A two-helix minibinder against a Sphingomonas PilZ domain protein

The starting design is a 70-residue minibinder that lays two helices against its target, a PilZ domain-containing protein from Sphingomonas. The first helix makes most of the contacts. Every structure and change in binding here comes from a computer model, not from measurement.

Target: MSVRFQEPRLATELPAAMILDEGAPIEAALVNFSRHGFRLHVEGRYQAGETFRLEVAGWPRLVGRVIWSDKGRIGCLFDEPPSGKVFTAMCASATGFDRAAF

Starting design: SKEDRDVVKVLKMAIKANKINIKKAKKIAKEAKKAGDKEKYKRAKKELKIAKRGLKRAKKLLKEQLKSMQ

Backbone model:
């Protein structure tokens, strides 16, 4: 049994950007997400409680909050979770091409 | 509404992403077959089916969304 943030989760590695306040976009990878949370692979250390804008191509503007940070990984919650309709569309856009299989 | 516009934008990206993945999976399958790599070929064909199914679903969802906005 493997439940990380919220069920269901899509295992994906989508290009993403993490944008702190007035900072330049930081390149990241969106590893997985649920209706209420997500995990990023991103360089650096971040404090729990920090907020940032999450950018994924085609997605609406989303604000994340760091829950934990561990050597290139952060676990996050959405400050304002997407609606069910938007979440369904986000799932459809996260195709999950399994690069590890190749 | 903003929500309706967000959904359309995300679904259009979903269509684009699945089309890209179809092309990638076909290319990998072709190369794997030429190299005699049966395991890679099987995995590429599986990814191709997933991407084709995803494209069909994304197109269906977009059509339904646009109809609901008329």
């Amino acid at each position: 049994m493997s439940v990380r943030f919220q069920e269901p989760r899509l295992a994906t590695e989508l290009p993403a950007a993490m944008i702190l306040d007035e900072g330049a976009p930081i390149e990241a990878a969106l590893v997985n997400f649920s209706r209420h949370g997500f995990r990023l692979h991103v360089e650096g250390r971040y404090q729990a409680g920090e907020t940032f804008r999450l950018e994924v191509a085609g997605w609406p503007r989303l604000v994340g909050r760091v829950i934990w940070s561990d050597k290139g990984r952060i676990g996050c919650l959405f400050d304002e979770p997407p609606s069910g309709k938007v979440f369904t569309a986000m799932c459809a856009s996260a195709t999950g091409f399994d690069r590890a299989a190749f | 509404s903003k929500e309706d516009r967000d959904v359309v934008k995300v679904l259009k990206m979903a269509i684009k992403a699945n089309k890209i993945n179809i092309k990638k999976a076909k290319k990998i399958a072709k190369e794997a077959k030429k190299a005699g790599d049966k395991e890679k070929y099987k995995r590429a064909k599986k990814e191709l089916k997933i991407a084709k199914r995803g494209l069909k679903r994304a197109k269906k969802l977009l059509k339904e969304q646009l109809k609901s906005m008329q």

Early in the first helix, the binder's E3 hydrogen-bonds to the target's S83 and its D4 forms a salt bridge with the target's K85. The binder's V7, V10, L11 and A14 follow the target helix from K85 to S93, while D6, K9 and M13 meet the target's A57–P60 loop. Farther along, both binder helices gather around the target's F97 and F102. Swaps always name binder residues, and each variant is compared with the working design, initially this one.

Where V7A+N21Q+E47K is made, predicted affinity falls sharply. In the first helix, alanine only grazes the target's K85 and gives up the valine's contact with V86, while Q21 loses the target's F97. In the second, K47 leaves both F97 and F102, although it removes a like charge near the target's D98. The variant is dropped.

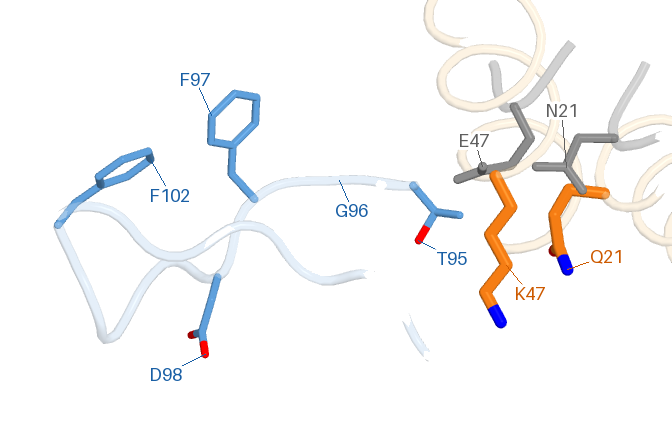
E47K and N21Q near the target's T95, G96, F97, D98 and F102, with old side chains gray, new ones orange and target residues blue. Only one of the repeated predictions is pictured each time, with dashes for its possible hydrogen bonds; a bond that most other predictions lack is treated as absent in the text.

What L11Q+A25G+I50K does to modelled binding is weaken it. L11 rested on the target's A89, and the polar glutamine finds no lasting partner. G25 loses a faint contact with the target's F97, and K50 trades a brush with T95 for one with G96. Lost nonpolar contact is a plausible cause, and the starting design stays.

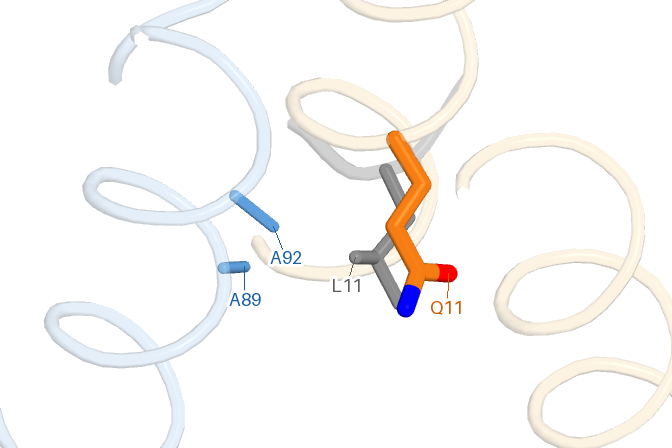
L11Q beside the target's A89 and A92.

Should L11F+N21S+A44D be made, recognition of the target is expected to deteriorate greatly. The original residues touched the target's A89, F97 and F102, respectively. The variant cannot be placed reliably, so crowding by F11 or an unfavorable charge against the F102 ring is only conjecture. It is set aside.

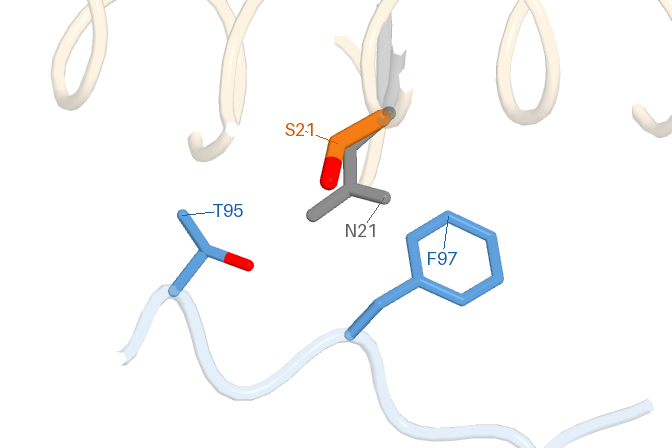
N21S, laid onto the earlier design's pose, with the target's T95 and F97.

There is reason to expect that K9R+M13F+I50K makes binding stronger. R9 and F13 keep their predecessors' partners, the target's G58 for both and A57 for F13. A flat ring may suit this stretch, where small side chains leave the backbone accessible. On the second helix, K50 now lies against the target's T95, which isoleucine only skimmed. All three enter the working design.

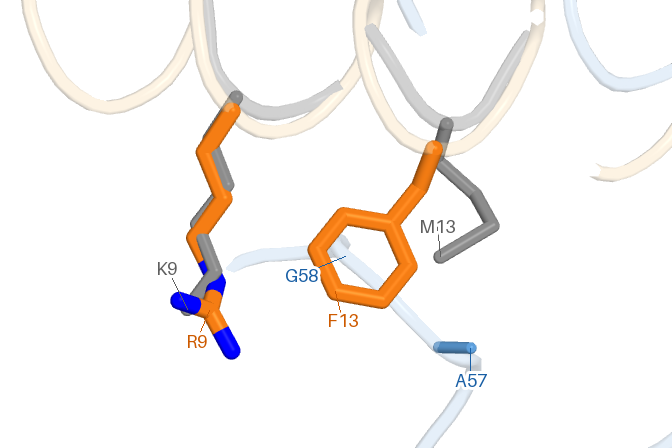
M13F and K9R at the target's A57 and G58.

In silico, K2Q+D6E+K24L should leave affinity about the same. Position 2 stays off the interface, E6 still meets the target's P60, and L24 takes over the lysine's contact with F97. Elsewhere, the binder's N21 gains a hydrogen bond to the target's T95, while its V10 loses the target's W59. These swaps are not kept.

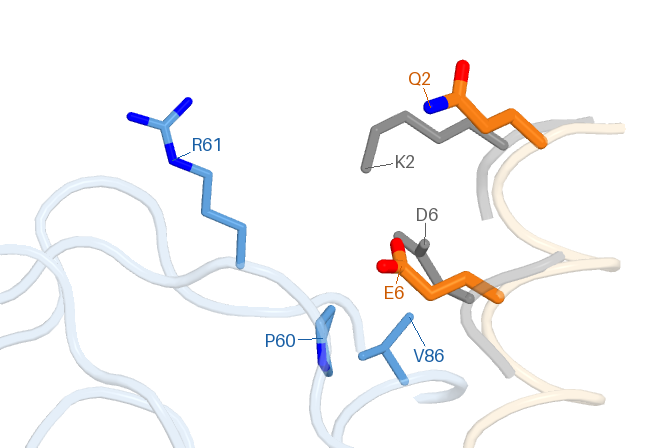
D6E and K2Q with the target's P60, R61 and V86.

With R9L+L11A+F13L+R57Y, computed affinity drops steeply. The swaps replace binder residues that met the target's A57, G58 and A89, plus an arginine at the fringe of its T88 and C91. No trustworthy pose emerges, so contacts cannot explain the loss, and the working design stands.

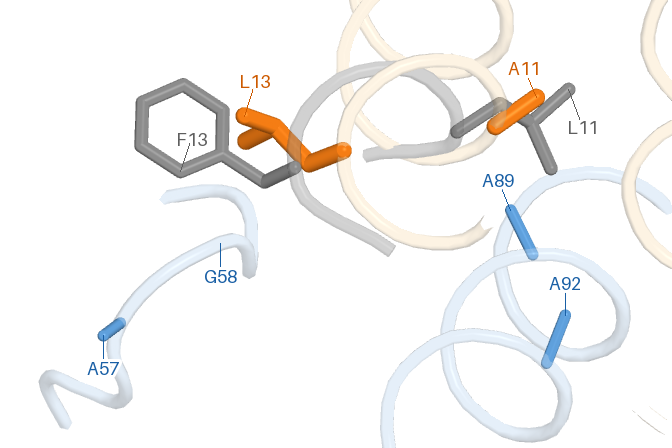
F13L and L11A with the target's A57, G58, A89 and A92.

The predicted effect of V10I+K24L+G54A is to strengthen binding. I10 keeps the target's W59, A89 and M90 and also reaches P60, so its extra carbon may better fill this hydrophobic patch. L24 stays on the target's F97, and A54 grazes T95. Since K24L also appeared in a neutral variant, the other two swaps are likelier contributors, though neither is isolated. All three carry forward.

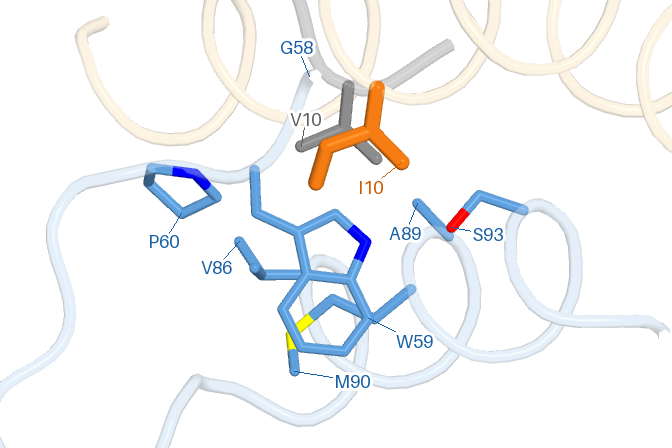
V10I among the target's G58, W59, P60, V86, A89, M90 and S93.

Should R9E+L11A+L24A be made, modelled recognition will be much poorer. Position 9 hardly reaches the target's G58 with either charge. A11 loses the target's A89, and A24 only skims F97. The binder's V7 and L61 pick up A89, but apparently cannot make up for two shortened leucines. The variant is discarded.

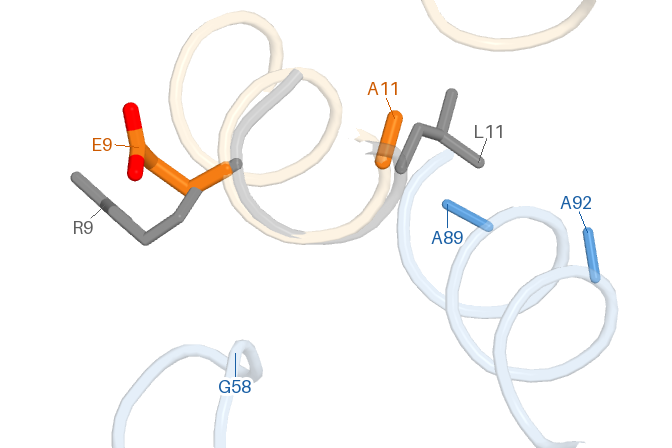
R9E and L11A near the target's G58, A89 and A92.

We can expect N18S+I28V+R43V+K60R to make binding stronger. V43 gives up the arginine's hydrogen bond to the backbone of the target's A101 and settles against F102. V28 stays on that ring and the binder's L24 joins it, suggesting a better nonpolar enclosure. The binder's E47 also no longer sits close to the like charge of the target's D98. S18 brushes the target's T95, and R60 has no stable contact. This becomes the working design.

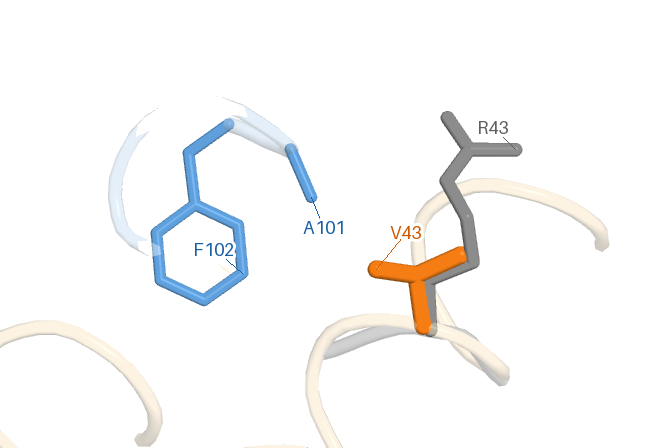
R43V beside the target's A101 and F102.

In silico, R9Q+F13L+A25V+R57Y should lower affinity substantially. Q9 gains a hydrogen bond to the backbone of the target's G58, and L13 and Y57 keep their predecessors' partners. But the pose shifts: positions 21, 25 and 47 all lose the target's F97, and L24 loses F102. Valine may be too bulky at 25, though the shift could start elsewhere. Nothing is retained.

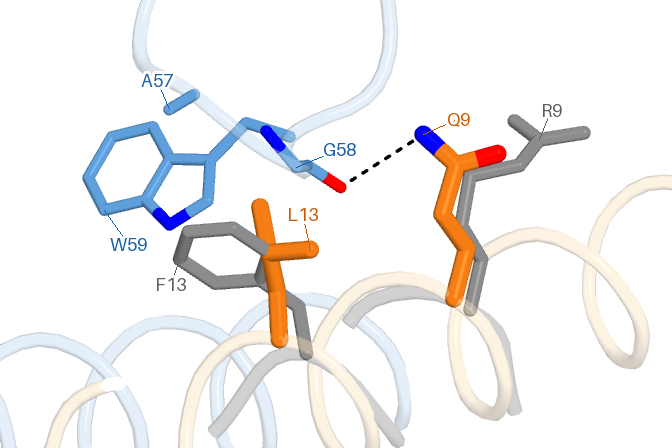
F13L and R9Q with the target's A57, G58 and W59.

Where D6V+I10F+L24F is made, predicted affinity plunges. V6 moves from the target's P60 to V86, and F10 adds V86 to the isoleucine's partners. F24 keeps the target's F102 but loses F97 and R99, while the binder's R57 leaves A92. The larger rings may fit less well despite the added contact at 10. The working design is unchanged.

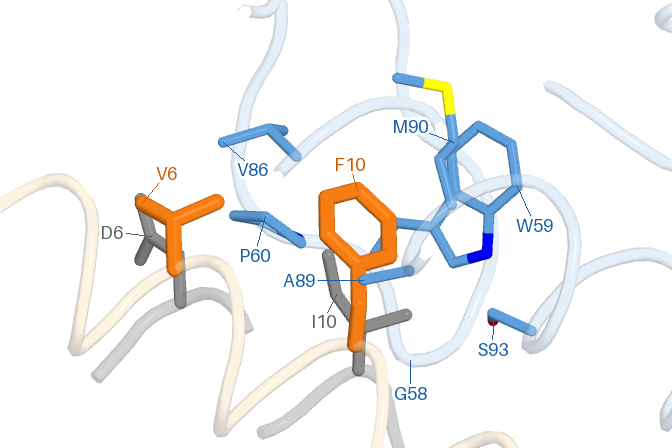
I10F and D6V with the target's G58, W59, P60, V86, A89, M90 and S93.

What E3Q+L24I+E47D does to computed binding is weaken it greatly. Q3 keeps the hydrogen bond to the target's S83 but leaves K85. I24 and D47 both lose their hold, including the glutamate's hydrogen bond to the backbone of the target's D98, and binder positions 21, 25 and 28 come off the target's two rings. Branching and reach seem to matter even in conservative swaps. These are not adopted.

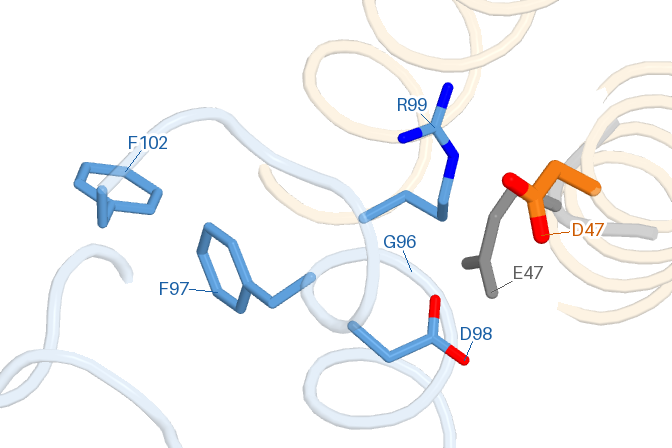
E47D near the target's G96, F97, D98, R99 and F102.

Should V7E+F13L+L24Y be made, recognition is predicted to deteriorate badly. The old side chains covered the target's K85 and V86, its A57 and G58, and its F97, R99 and F102. Disturbing all three sites at once may be too much, but without a dependable pose the cause stays open. The variant is dropped.

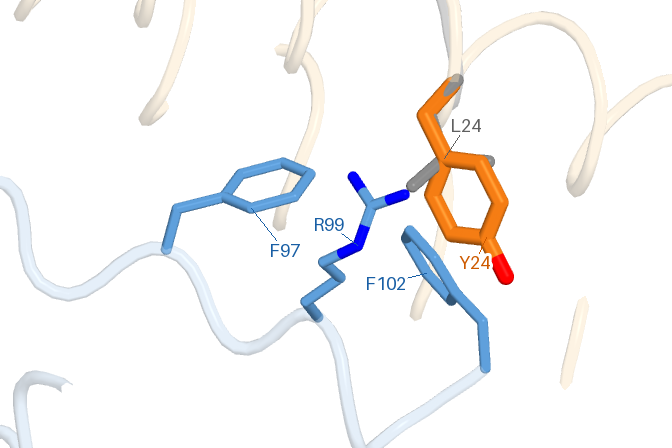
L24Y, laid onto the earlier design's pose, with the target's F97, R99 and F102.

There is reason to expect that D4G+R9I+K50L makes binding far weaker. Glycine cannot keep the salt bridge to the target's K85, and it tends to loosen helices. Leucine cannot replace the lysine's hydrogen bond to the backbone of the target's G96. R9 had only grazed G58. The placement is again uncertain, so these are inferences, and the working design stays.

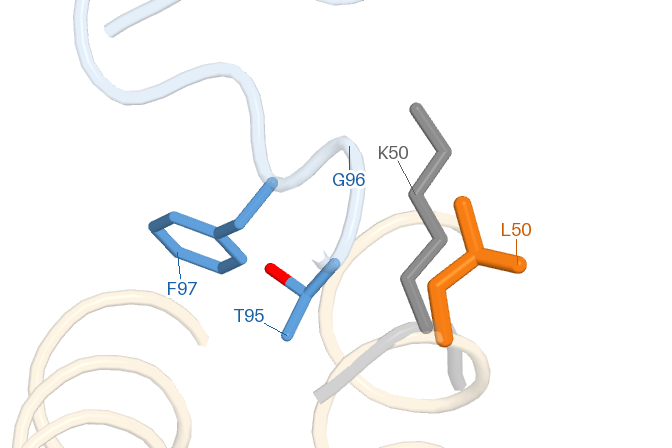
K50L, laid onto the earlier design's pose, with the target's T95, G96 and F97.

In silico, I20T+V43T+E47K should lower affinity. T20 loses a faint contact with the target's R99. T43, shaped like valine but polar, leaves the target's F102, and K47 again holds none of the glutamate's partners. The binder's A25 and A51 also lose F97, suggesting a looser grip around both rings. These swaps are left behind.

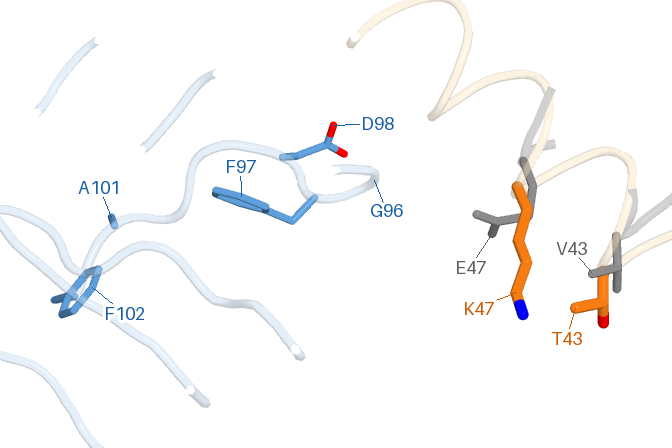
E47K and V43T with the target's G96, F97, D98, A101 and F102.

Where V28L+A51W+Q65W is made, modelled affinity falls a long way. L28 adds the target's F97, and W51 spreads across T95, G96 and F97, but the binder's L24 loses F102 and its E47 loses F97. W65 replaces a hydrogen bond to the target's K85 with packing, and the binder's D4 loses its salt bridge there. The added bulk seems to displace useful contacts, and the variant is not kept.

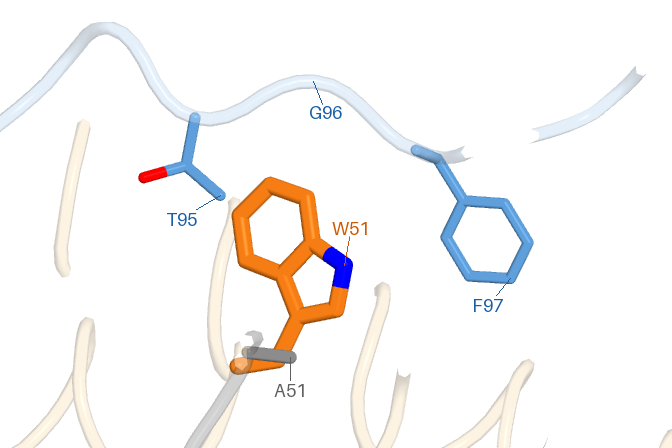
A51W against the target's T95, G96 and F97.

The best design overall therefore carries K9R+V10I+M13F+N18S+K24L+I28V+R43V+I50K+G54A+K60R. Its predicted binding is far stronger than the starting design's, with a confidently modelled interface.

Final design: SKEDRDVVRILKFAIKASKINIKLAKKVAKEAKKAGDKEKYKVAKKELKKAKRALKRAKRLLKEQLKSMQ

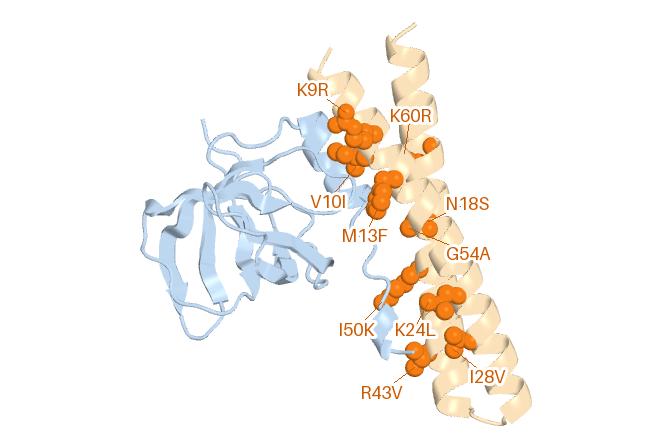
The whole final complex, with the target pale blue, the binder pale orange and side chains that differ from the start as orange spheres.

The predictions favor a binder with close-fitting nonpolar side chains along the target's helix and A57–P60 loop: valine at 7, isoleucine at 10, leucine at 11 and phenylalanine at 13. Around the target's F97 and F102, they favor leucine at 24, valines at 28 and 43, small alanines at 25 and 51, and asparagine at 21. Polar anchors complete the interface, with the binder's E3, D4 and Q65 at the target's S83 and K85, and its E47 and K50 on the backbone of the target's D98 and G96.

The predictions argue against replacing L11 or E47, reducing F13 to leucine, shrinking or reshaping L24, making position 43 polar with threonine, or putting large rings at 10 and 51. Since the swaps always came in groups, these preferences are inferred from combinations and are not established for any single residue.